A tryptophan sits in a loop at one edge of the site on this target, a PIN family toxin from a Cyanophyceae toxin-antitoxin system. Beside it, helices present a stretch of leucines and an isoleucine, bordered by charged and polar side chains. The structures and binding effects described here were all predicted by computation, and nothing was measured.

Target sequence: MRIVLDVNVWISGLLWRGVPKKLLDLAQDGIVIIVISEPILSELEEVLAREKFQSRMRLLGITTEELMTSASQLSENCIPTSVNVPQLRDPDDAMILGTAIAAKATAIISGDLDLVVLEEFRGIPILTPTSFLANFSG

Starting minibinder, 68 residues: SEEEREAALRRLRRRIERLRERAERGEADERGVFAVFFFALSLYMNGIIDGEEFQAYLREIREIAARQ

In silico complex, binder last:
């Protein structure tokens, strides 16, 4: 089962307890395959540079490099497909969708309501972390 | 549960010692180092270990990594 995570799901799973962390644990255990792309990795690194996340990393005693390496080691890299989605205003959403198409992903995992409201993109369901994990608990 | 917690800690200790033994034999294992790092982080984020315990494990893992 191949999944693509938006950047905020990555941030939440890398830095805090909670439901997004459970997705990363599934990937560590080899139960799911997270697919990532260079644009997603670049955005993740850029977001981690923000002061509130740097402050969190200092409290945890970990580095940006350690987290970026963890994300890469948890994931398969792919080259995203270019997609045009006029209803989406955020170009970062297009890179998530383009990665999911290229990966032939089974699901896109997002907490962003603008993505989740689409329900699917080209047959790929867009789910919250909670909704996705409910299928594993059942 | 406390049993699941203790089992997880035994696994983490065992994996660290295996990494150390490999490093002492001159066998670099960069993937293994990051896998054990992420496992320790997962235990901390899931509340299995506290911050002091996590930092102690990180020191050991980072020391092993520095020898490779």
């Amino acid at each position: 089962m191949r999944i693509v995570l938006d950047v905020n799901v990555w941030i939440s799973g890398l830095l805090w307890r909670g439901v997004p962390k459970k997705l990363l644990d599934l990937a560590q255990d080899g139960i799911v395959i997270i697919v990532i792309s260079e644009p997603i990795l670049s955005e993740l690194e850029e977001v981690l540079a923000r002061e509130k996340f740097q402050s969190r990393m200092r409290l945890l005693g970990i580095t940006t490099e350690e987290l970026m390496t963890s994300a890469s080691q948890l994931s398969e890299n792919c080259i995203p497909t270019s997609v045009n989605v006029p209803q989406l205003r955020d170009p970062d959403d297009a890179m998530i969708l383009g990665t999911a198409i290229a990966a032939k992903a089974t699901a896109i995992i997002s907490g962003d309501l603008d993505l989740v409201v689409l329900e699917e993109f080209r047959g790929i369901p867009i789910l919250t972390p909670t909704s996705f994990l409910a299928n594993f608990s059942g | 549960s406390e049993e699941e917690r203790e089992a997880a800690l035994r696994r983490l200790r065992r994996r660290i010692e295996r990494l150390r033994e490999r490093a002492e034999r001159g066998e670099a294992d960069e993937r293994g180092v990051f896998a054990v790092f992420f496992f320790a982080l997962s235990l901390y984020m899931n509340g299995i270990i506290d911050g002091e315990e996590f930092q102690a494990y990180l020191r050991e893992i980072r020391e092993i990594a520095a020898r490779q």

The binder's second helix made most of the starting contacts. Its M45 lay against the target's tryptophan, W16, while its F38 met target L24, Q28 and L74, and its S42 hydrogen-bonded to target K21 and D25. Binder F37 and L41, joined by F54 from the third helix, gathered around target I62. Each mutant was made from the running best, initially this design, and compared with it.

## Mutant 1: R31Y, F34Y, L58Y

Computed binding went down sharply with R31Y, F34Y and L58Y. Binder R31 had rested against target Q73 and binder F34 against target T69, while L58, on the third helix, had only grazed the target. The mutant could not be placed reliably, so there were no new contacts to show which tyrosine was responsible.

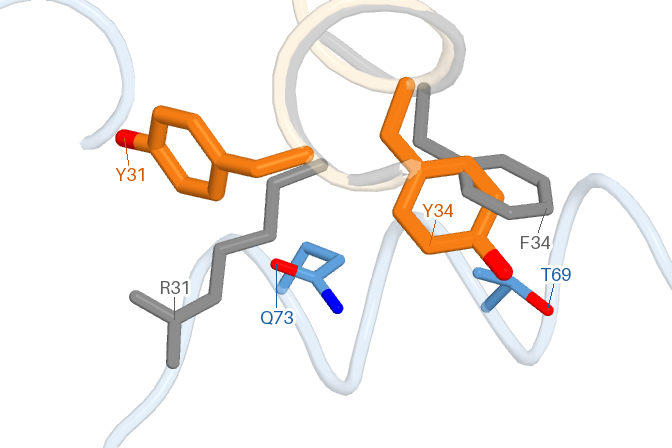
F34Y and R31Y overlaid on the earlier pose near target T69 and Q73, with old side chains gray, new ones orange and target residues blue. Here and below, any dashes link polar atoms that lie close in one sampled model; the text counts only contacts that most of the models share.

## Mutant 2: F37L, R62H

Together, F37L and R62H sent computed binding far down. Binder F37 had leaned on target I62 and E66, and binder R62 had formed a salt bridge with E66 and a hydrogen bond to the target's G61 backbone. Histidine is shorter and mostly neutral, so it probably could not do the same, though no trustworthy pose emerged to confirm this.

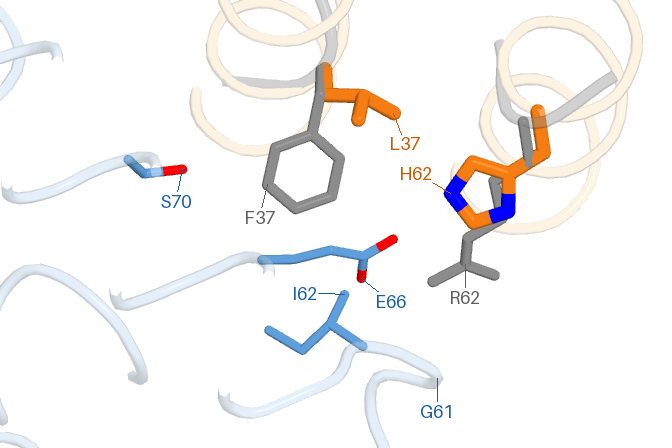
F37L and R62H laid onto the earlier pose, beside target G61, I62 and E66.

## Mutant 3: F34Y, F38Y

With F34Y and F38Y, computed binding went up a great deal. Binder Y38 kept the old ring's contacts with target L24, Q28 and L74 and added hydrogen bonds to target K21 and D25. Binder Y34 touched target E66 as well as T69.

Tyrosine plausibly suited a surface where nonpolar patches adjoin charges, since it offers both a ring and a hydroxyl. Neither replacement was tested alone, and both entered the running best.

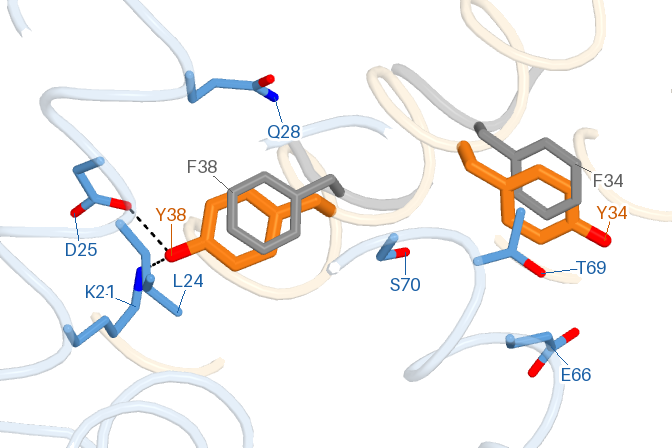
F38Y and F34Y with target K21, L24, D25, Q28, E66 and T69.

## Mutant 4: F39Y, M45P, L58F

The combination of F39Y, M45P and L58F brought computed binding down steeply and left the pose uncertain. Binder M45 had nestled against target L15, W16 and K21, whereas the other replaced residues hardly reached the target. Proline, which lacks the backbone NH that a helix uses for hydrogen bonding, was a natural suspect.

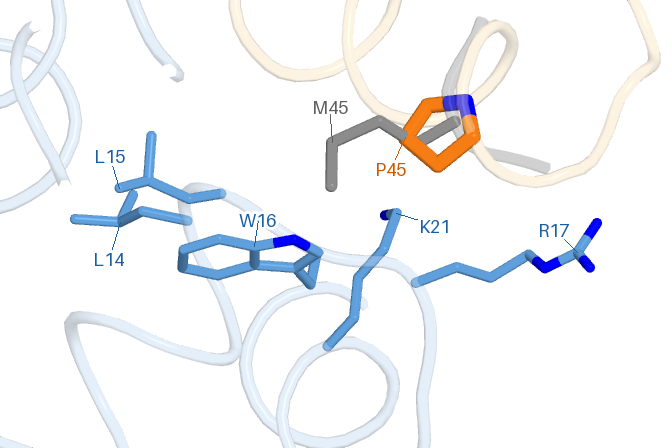
M45P superimposed on the earlier pose, near target L15, W16 and K21.

## Mutant 5: R31F, A35Y, M45Y

Computed binding fell a long way with R31F, A35Y and M45Y. Binder R31 had been brushing target Q73, the backbone of binder A35 had bonded to target Q28, and binder M45 had adjoined the tryptophan loop. The added rings may have crowded the interface, but without a dependable pose that remained a guess.

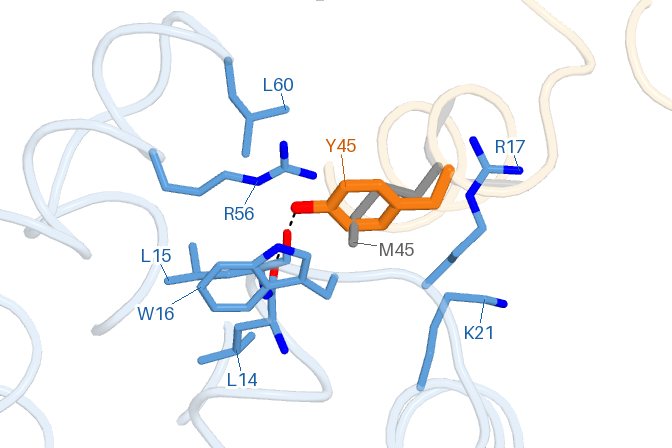
M45Y among target L15, W16, R17, K21 and L60.

## Mutant 6: Y44D, Q55Y

Y44D and Q55Y drove computed binding far down. Both binder positions had engaged target L60, Y44 by packing and Q55 through a hydrogen bond to its backbone. Aspartate is a poor partner for leucine, and tyrosine cannot easily copy glutamine's geometry, so either could have hurt. The mutant's placement was unresolved.

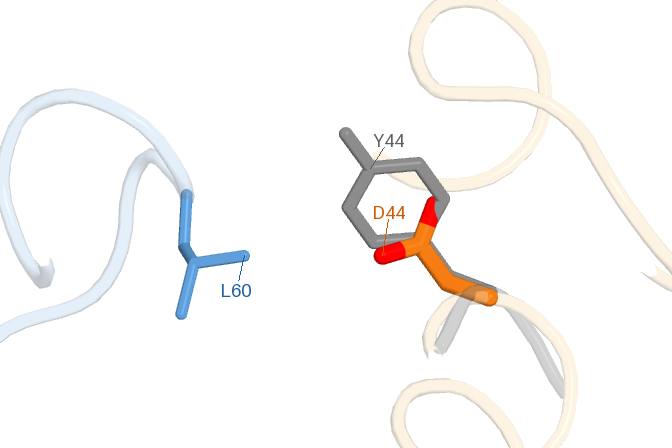
Y44D overlaid on the earlier pose next to target L60.

## Mutant 7: R15M, R62H

A large drop in computed binding followed R15M and R62H, and no credible complex emerged. Binder R15, on the first helix, had only skimmed target Q28, while binder R62 had held target G61 and E66. Histidine at 62 had now appeared in two heavy losses, although never alone.

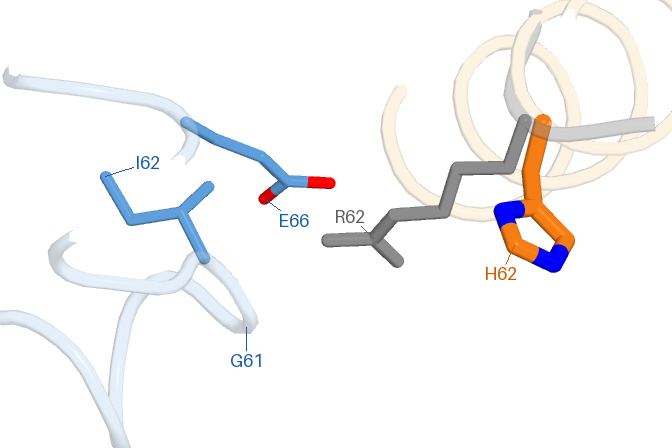
R62H set onto the earlier pose, with target G61, I62 and E66.

## Mutant 8: Y38E, M45A

Pairing Y38E with M45A took computed binding down heavily. The pose was unreliable, but the old contacts suggested reasons. Glutamate put a negative charge where a ring had met the target's leucines and acidic D25, and alanine removed most of the side chain that had reached target L15, W16 and K21.

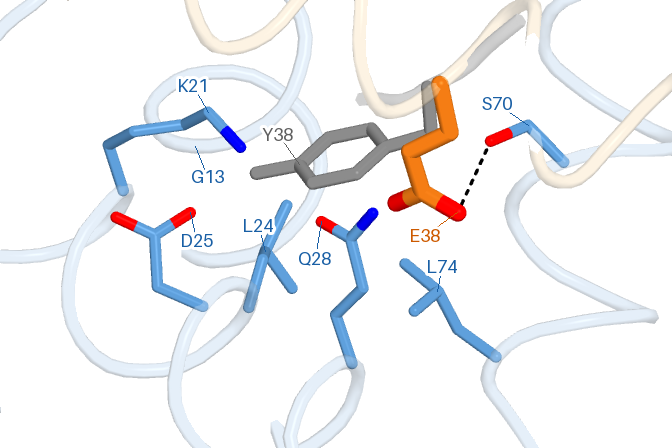
Y38E with target K21, L24, D25, Q28 and L74.

## Mutant 9: R31L, A35G, L58D

Computed binding went far down with R31L, A35G and L58D. These binder side chains had made little contact with the target, and the mutant had no convincing pose, so contacts explained little. Glycine and aspartate are both poor helix formers and may have unsettled the binder's own fold.

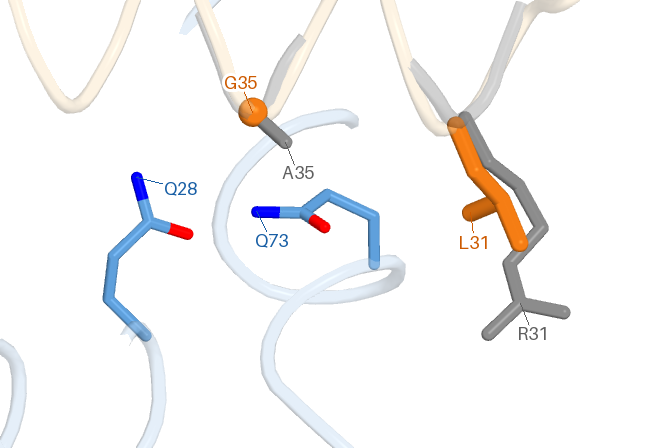
R31L and A35G laid over the earlier pose, near target Q28 and Q73.

## Mutant 10: A35V

On its own, A35V raised computed binding and joined the running best. Alanine's backbone hydrogen bond to target Q28 gave way to light valine contacts with target Q28 and Q73. The backbone of binder Y34 gained a bond to target S70, while binder Y38 lost its bond to target K21. The helix may have settled differently, but this exchange did not clearly explain the gain.

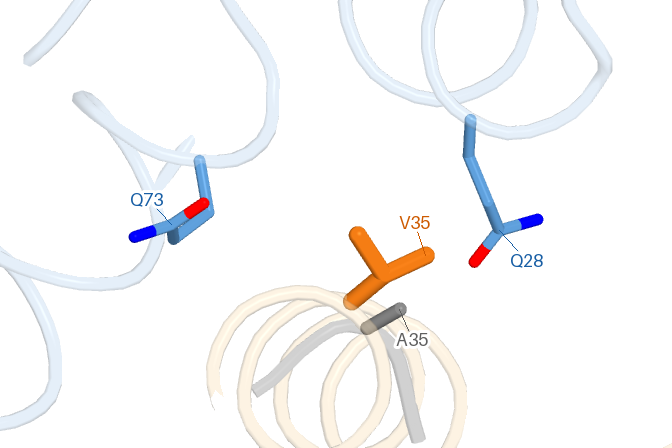
A35V beside target Q28 and Q73.

## Mutant 11: E30L, G51Q

Computed binding went up strongly with E30L and G51Q, and both were carried forward. Binder E30 had scarcely reached target T69 and Q73, whereas leucine settled against Q73. Position 51, in the binder's third helix, had no consistent target contact before or after. Replacing its glycine may have steadied that helix, so the credit could not go to leucine alone.

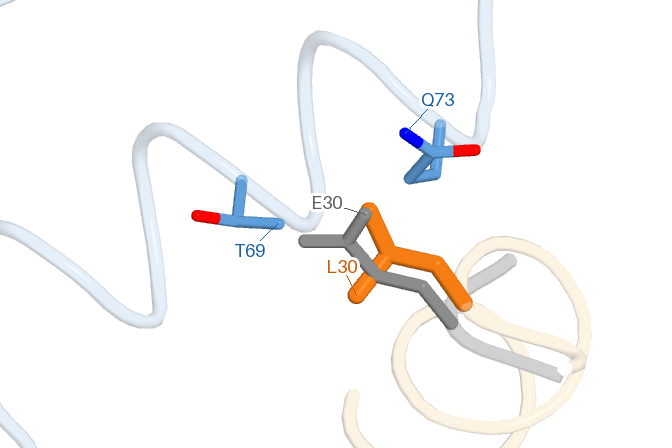
E30L near target T69 and Q73.

## Mutant 12: Y44Q, M45L, N46D

Y44Q, M45L and N46D moved computed binding up, making this the running best. Binder N46 had only grazed target R17, K21 and D25. Aspartate formed salt bridges with R17 and K21, which perhaps outweighed its closeness to the negative D25.

Binder L45 kept methionine's partners and also reached target L60, which binder Q44 now touched only lightly. Elsewhere, binder Y38 met target L14, and binder R15 and Q51 gained hydrogen bonds to target Q28 and the L59 backbone, respectively. The replacements' separate contributions were unknown.

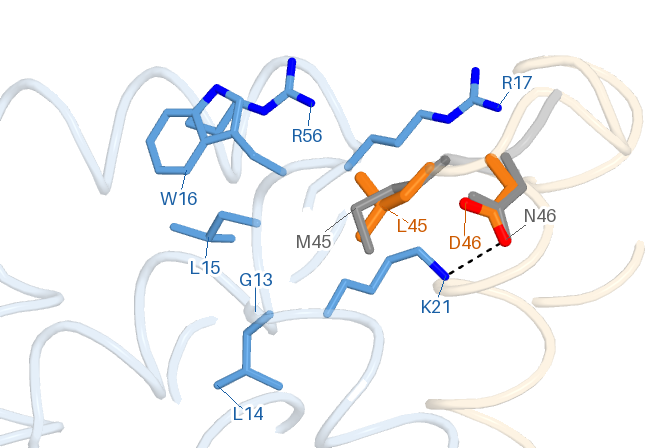
M45L and N46D with target L15, W16, R17 and K21.

## Mutant 13: R31F

Computed binding went down with R31F. Phenylalanine still lay against target Q73 but could not make arginine's hydrogen bond to its backbone. Binder L30 also lost its packing with that residue, as did binder Y38 with target Q28. New bonds from the backbones of binder Y34 and V35 to target Q73 apparently did not compensate.

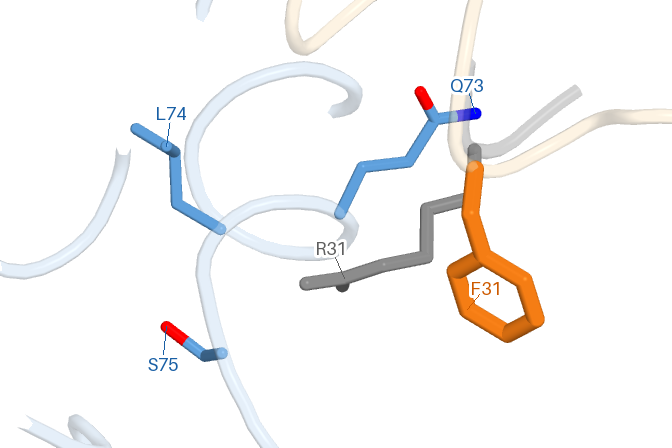
R31F alongside target Q73, L74 and S75.

## Mutant 14: Y34F, F37I

The pair Y34F and F37I lowered computed binding. Without its hydroxyl, binder residue 34 kept target E66, T69 and S70 but lost Q73. Binder I37 still met target E66 but no longer I62, and binder L30 and R31 loosened their hold on target Q73. The larger side chains seemed to span this surface better, though their effects were not separated.

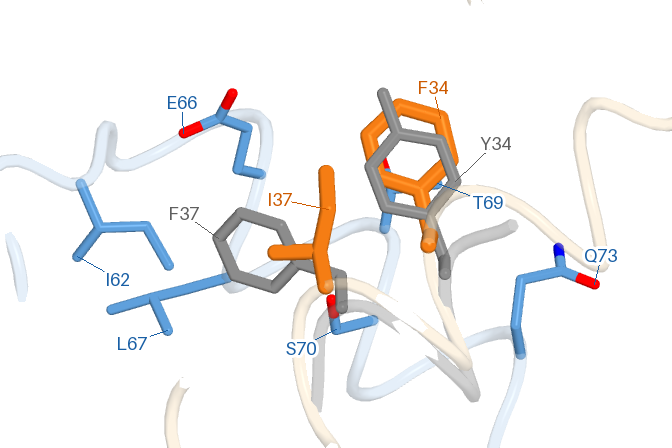
Y34F and F37I with target I62, E66, T69, S70 and Q73.

## Mutant 15: R31V, L45Q, Q51K

With R31V, L45Q and Q51K, computed binding dropped sharply. Binder Q45 found a hydrogen bond to the target's L14 backbone but gave up leucine's packing with target L15 and L60, probably a poor trade in a nonpolar patch. Binder V31 lost the bond to the target's Q73 backbone, and binder K51 kept target L59 but let go of L60. Any of these losses could have contributed.

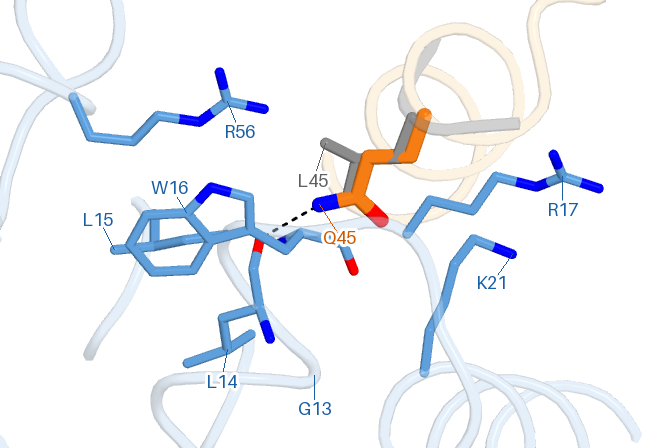
L45Q near target L14, L15, W16 and K21.

## Mutant 16: Q44K, L45F

Q44K and L45F left computed binding about level, and neither was kept. Binder F45 retained leucine's partners and added target L14 and R17, while binder K44 lost glutamine's faint contact with target L60. Meanwhile binder Y38 parted from target L14, and binder D46 lost its salt bridge to target R17. The ring seemed to gain contacts at its neighbors' expense.

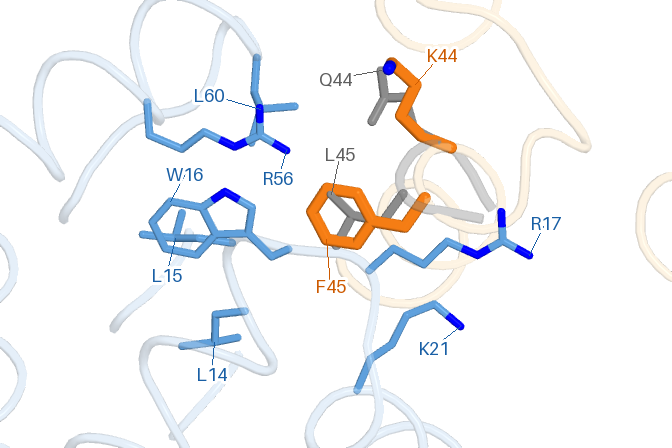
L45F and Q44K among target L14, W16, R17, K21 and L60.

## Mutant 17: F54Y, R62P

Computed binding went down steeply with F54Y and R62P. Binder Y54 rested on target I62 as phenylalanine had, but proline lost arginine's links to target G61 and E66. Binder Q51 and Q55 also lost their hydrogen bonds to the target's L60 backbone, suggesting a disturbed third helix. New contacts from the second helix to target S70 and L60 did not appear to offset this.

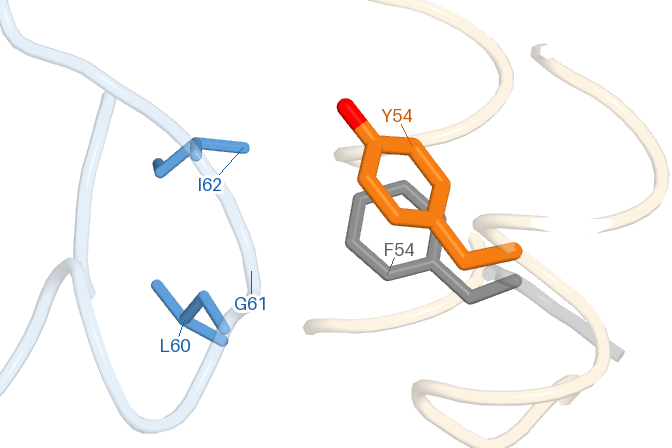
F54Y next to target L60, G61 and I62.

## Mutant 18: R62E

R62E alone pushed computed binding far down. The salt bridge with target E66 became a close approach between negative charges, and the hydrogen bond to the target's G61 backbone disappeared. Binder R15 switched from target Q28 to a salt bridge with D29, without rescuing the result. This isolated the importance of binder position 62 and fitted the earlier losses involving histidine and proline.

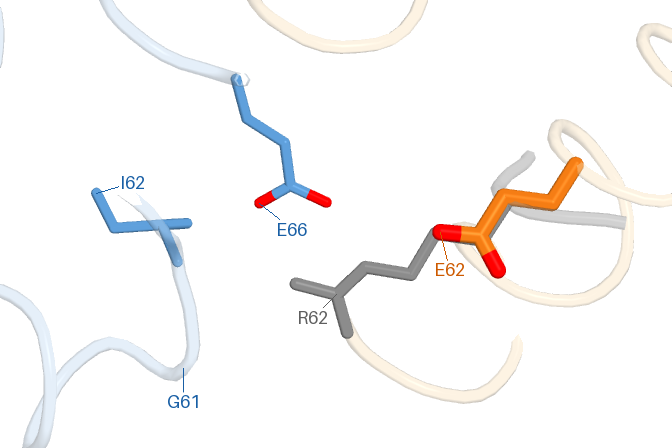
R62E with target G61, I62 and E66.

## Mutant 19: L41A, L45F

Combining L41A with L45F sent computed binding down by a wide margin and left no reliable pose. Binder L41 had pressed against target I62, and binder L45 against the patch around target W16. Since L45F had been tolerated alongside Q44K, the likelier cause was a gap left by alanine at 41.

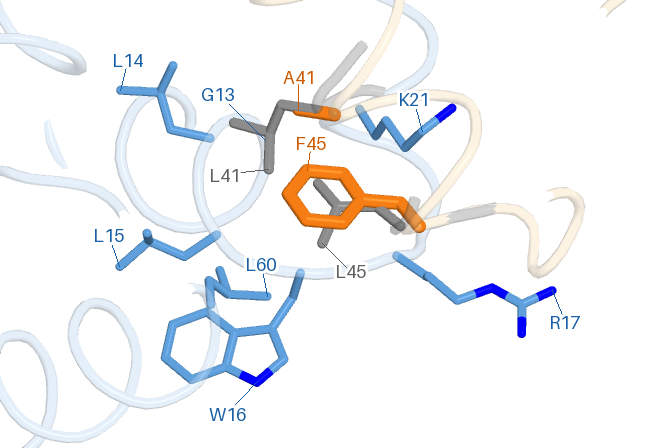
L45F and L41A overlaid on the earlier pose, near target L15, W16, K21 and L60.

## What the predictions favored

The best design overall was mutant 12, with computed binding far above the start and a confidently predicted interface. It carried E30L, F34Y, A35V, F38Y, Y44Q, M45L, N46D and G51Q.

Final sequence: SEEEREAALRRLRRRIERLRERAERGEADLRGVYVVFYFALSLQLDGIIDQEEFQAYLREIREIAARQ

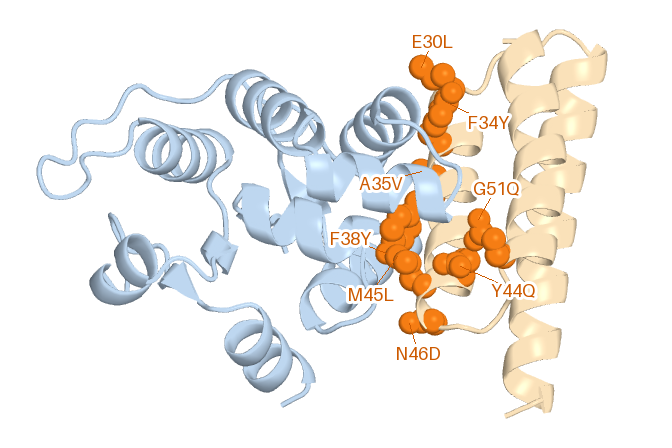
The final complex, with the target pale blue, the binder pale orange and side chains that differ from the start shown as orange spheres.

The predictions favored a substantial nonpolar core. Binder F37, L41 and F54 surrounded target I62, and a large hydrophobic residue at binder position 45, leucine or apparently phenylalanine, covered target L15, W16 and L60. Tyrosines at binder positions 34 and 38 suited the more mixed surfaces, with Y38 joining leucine contacts to a hydrogen bond with target D25. Valine was preferred to alanine at binder position 35, and leucine at 30 with glutamine at 51 helped as a pair.

Around that core, they favored matched polar partners. The clearest was binder R62 opposite target E66, followed by binder R31 at the target's Q73 backbone. Binder D46 facing target R17 and K21, binder S42 bonding to target K21 and D25, and binder Q51 and Q55 along the target's backbone at L59 and L60 completed the rim, although none was tested alone.

They argued most directly against a negative charge at binder position 62 or phenylalanine at 31. With less certainty, because the replacements came in groups, they also disfavored shrinking the side chains at 37 and 41, putting an acid at 38, using small or polar residues at 45, and introducing proline or glycine into the contacting helices.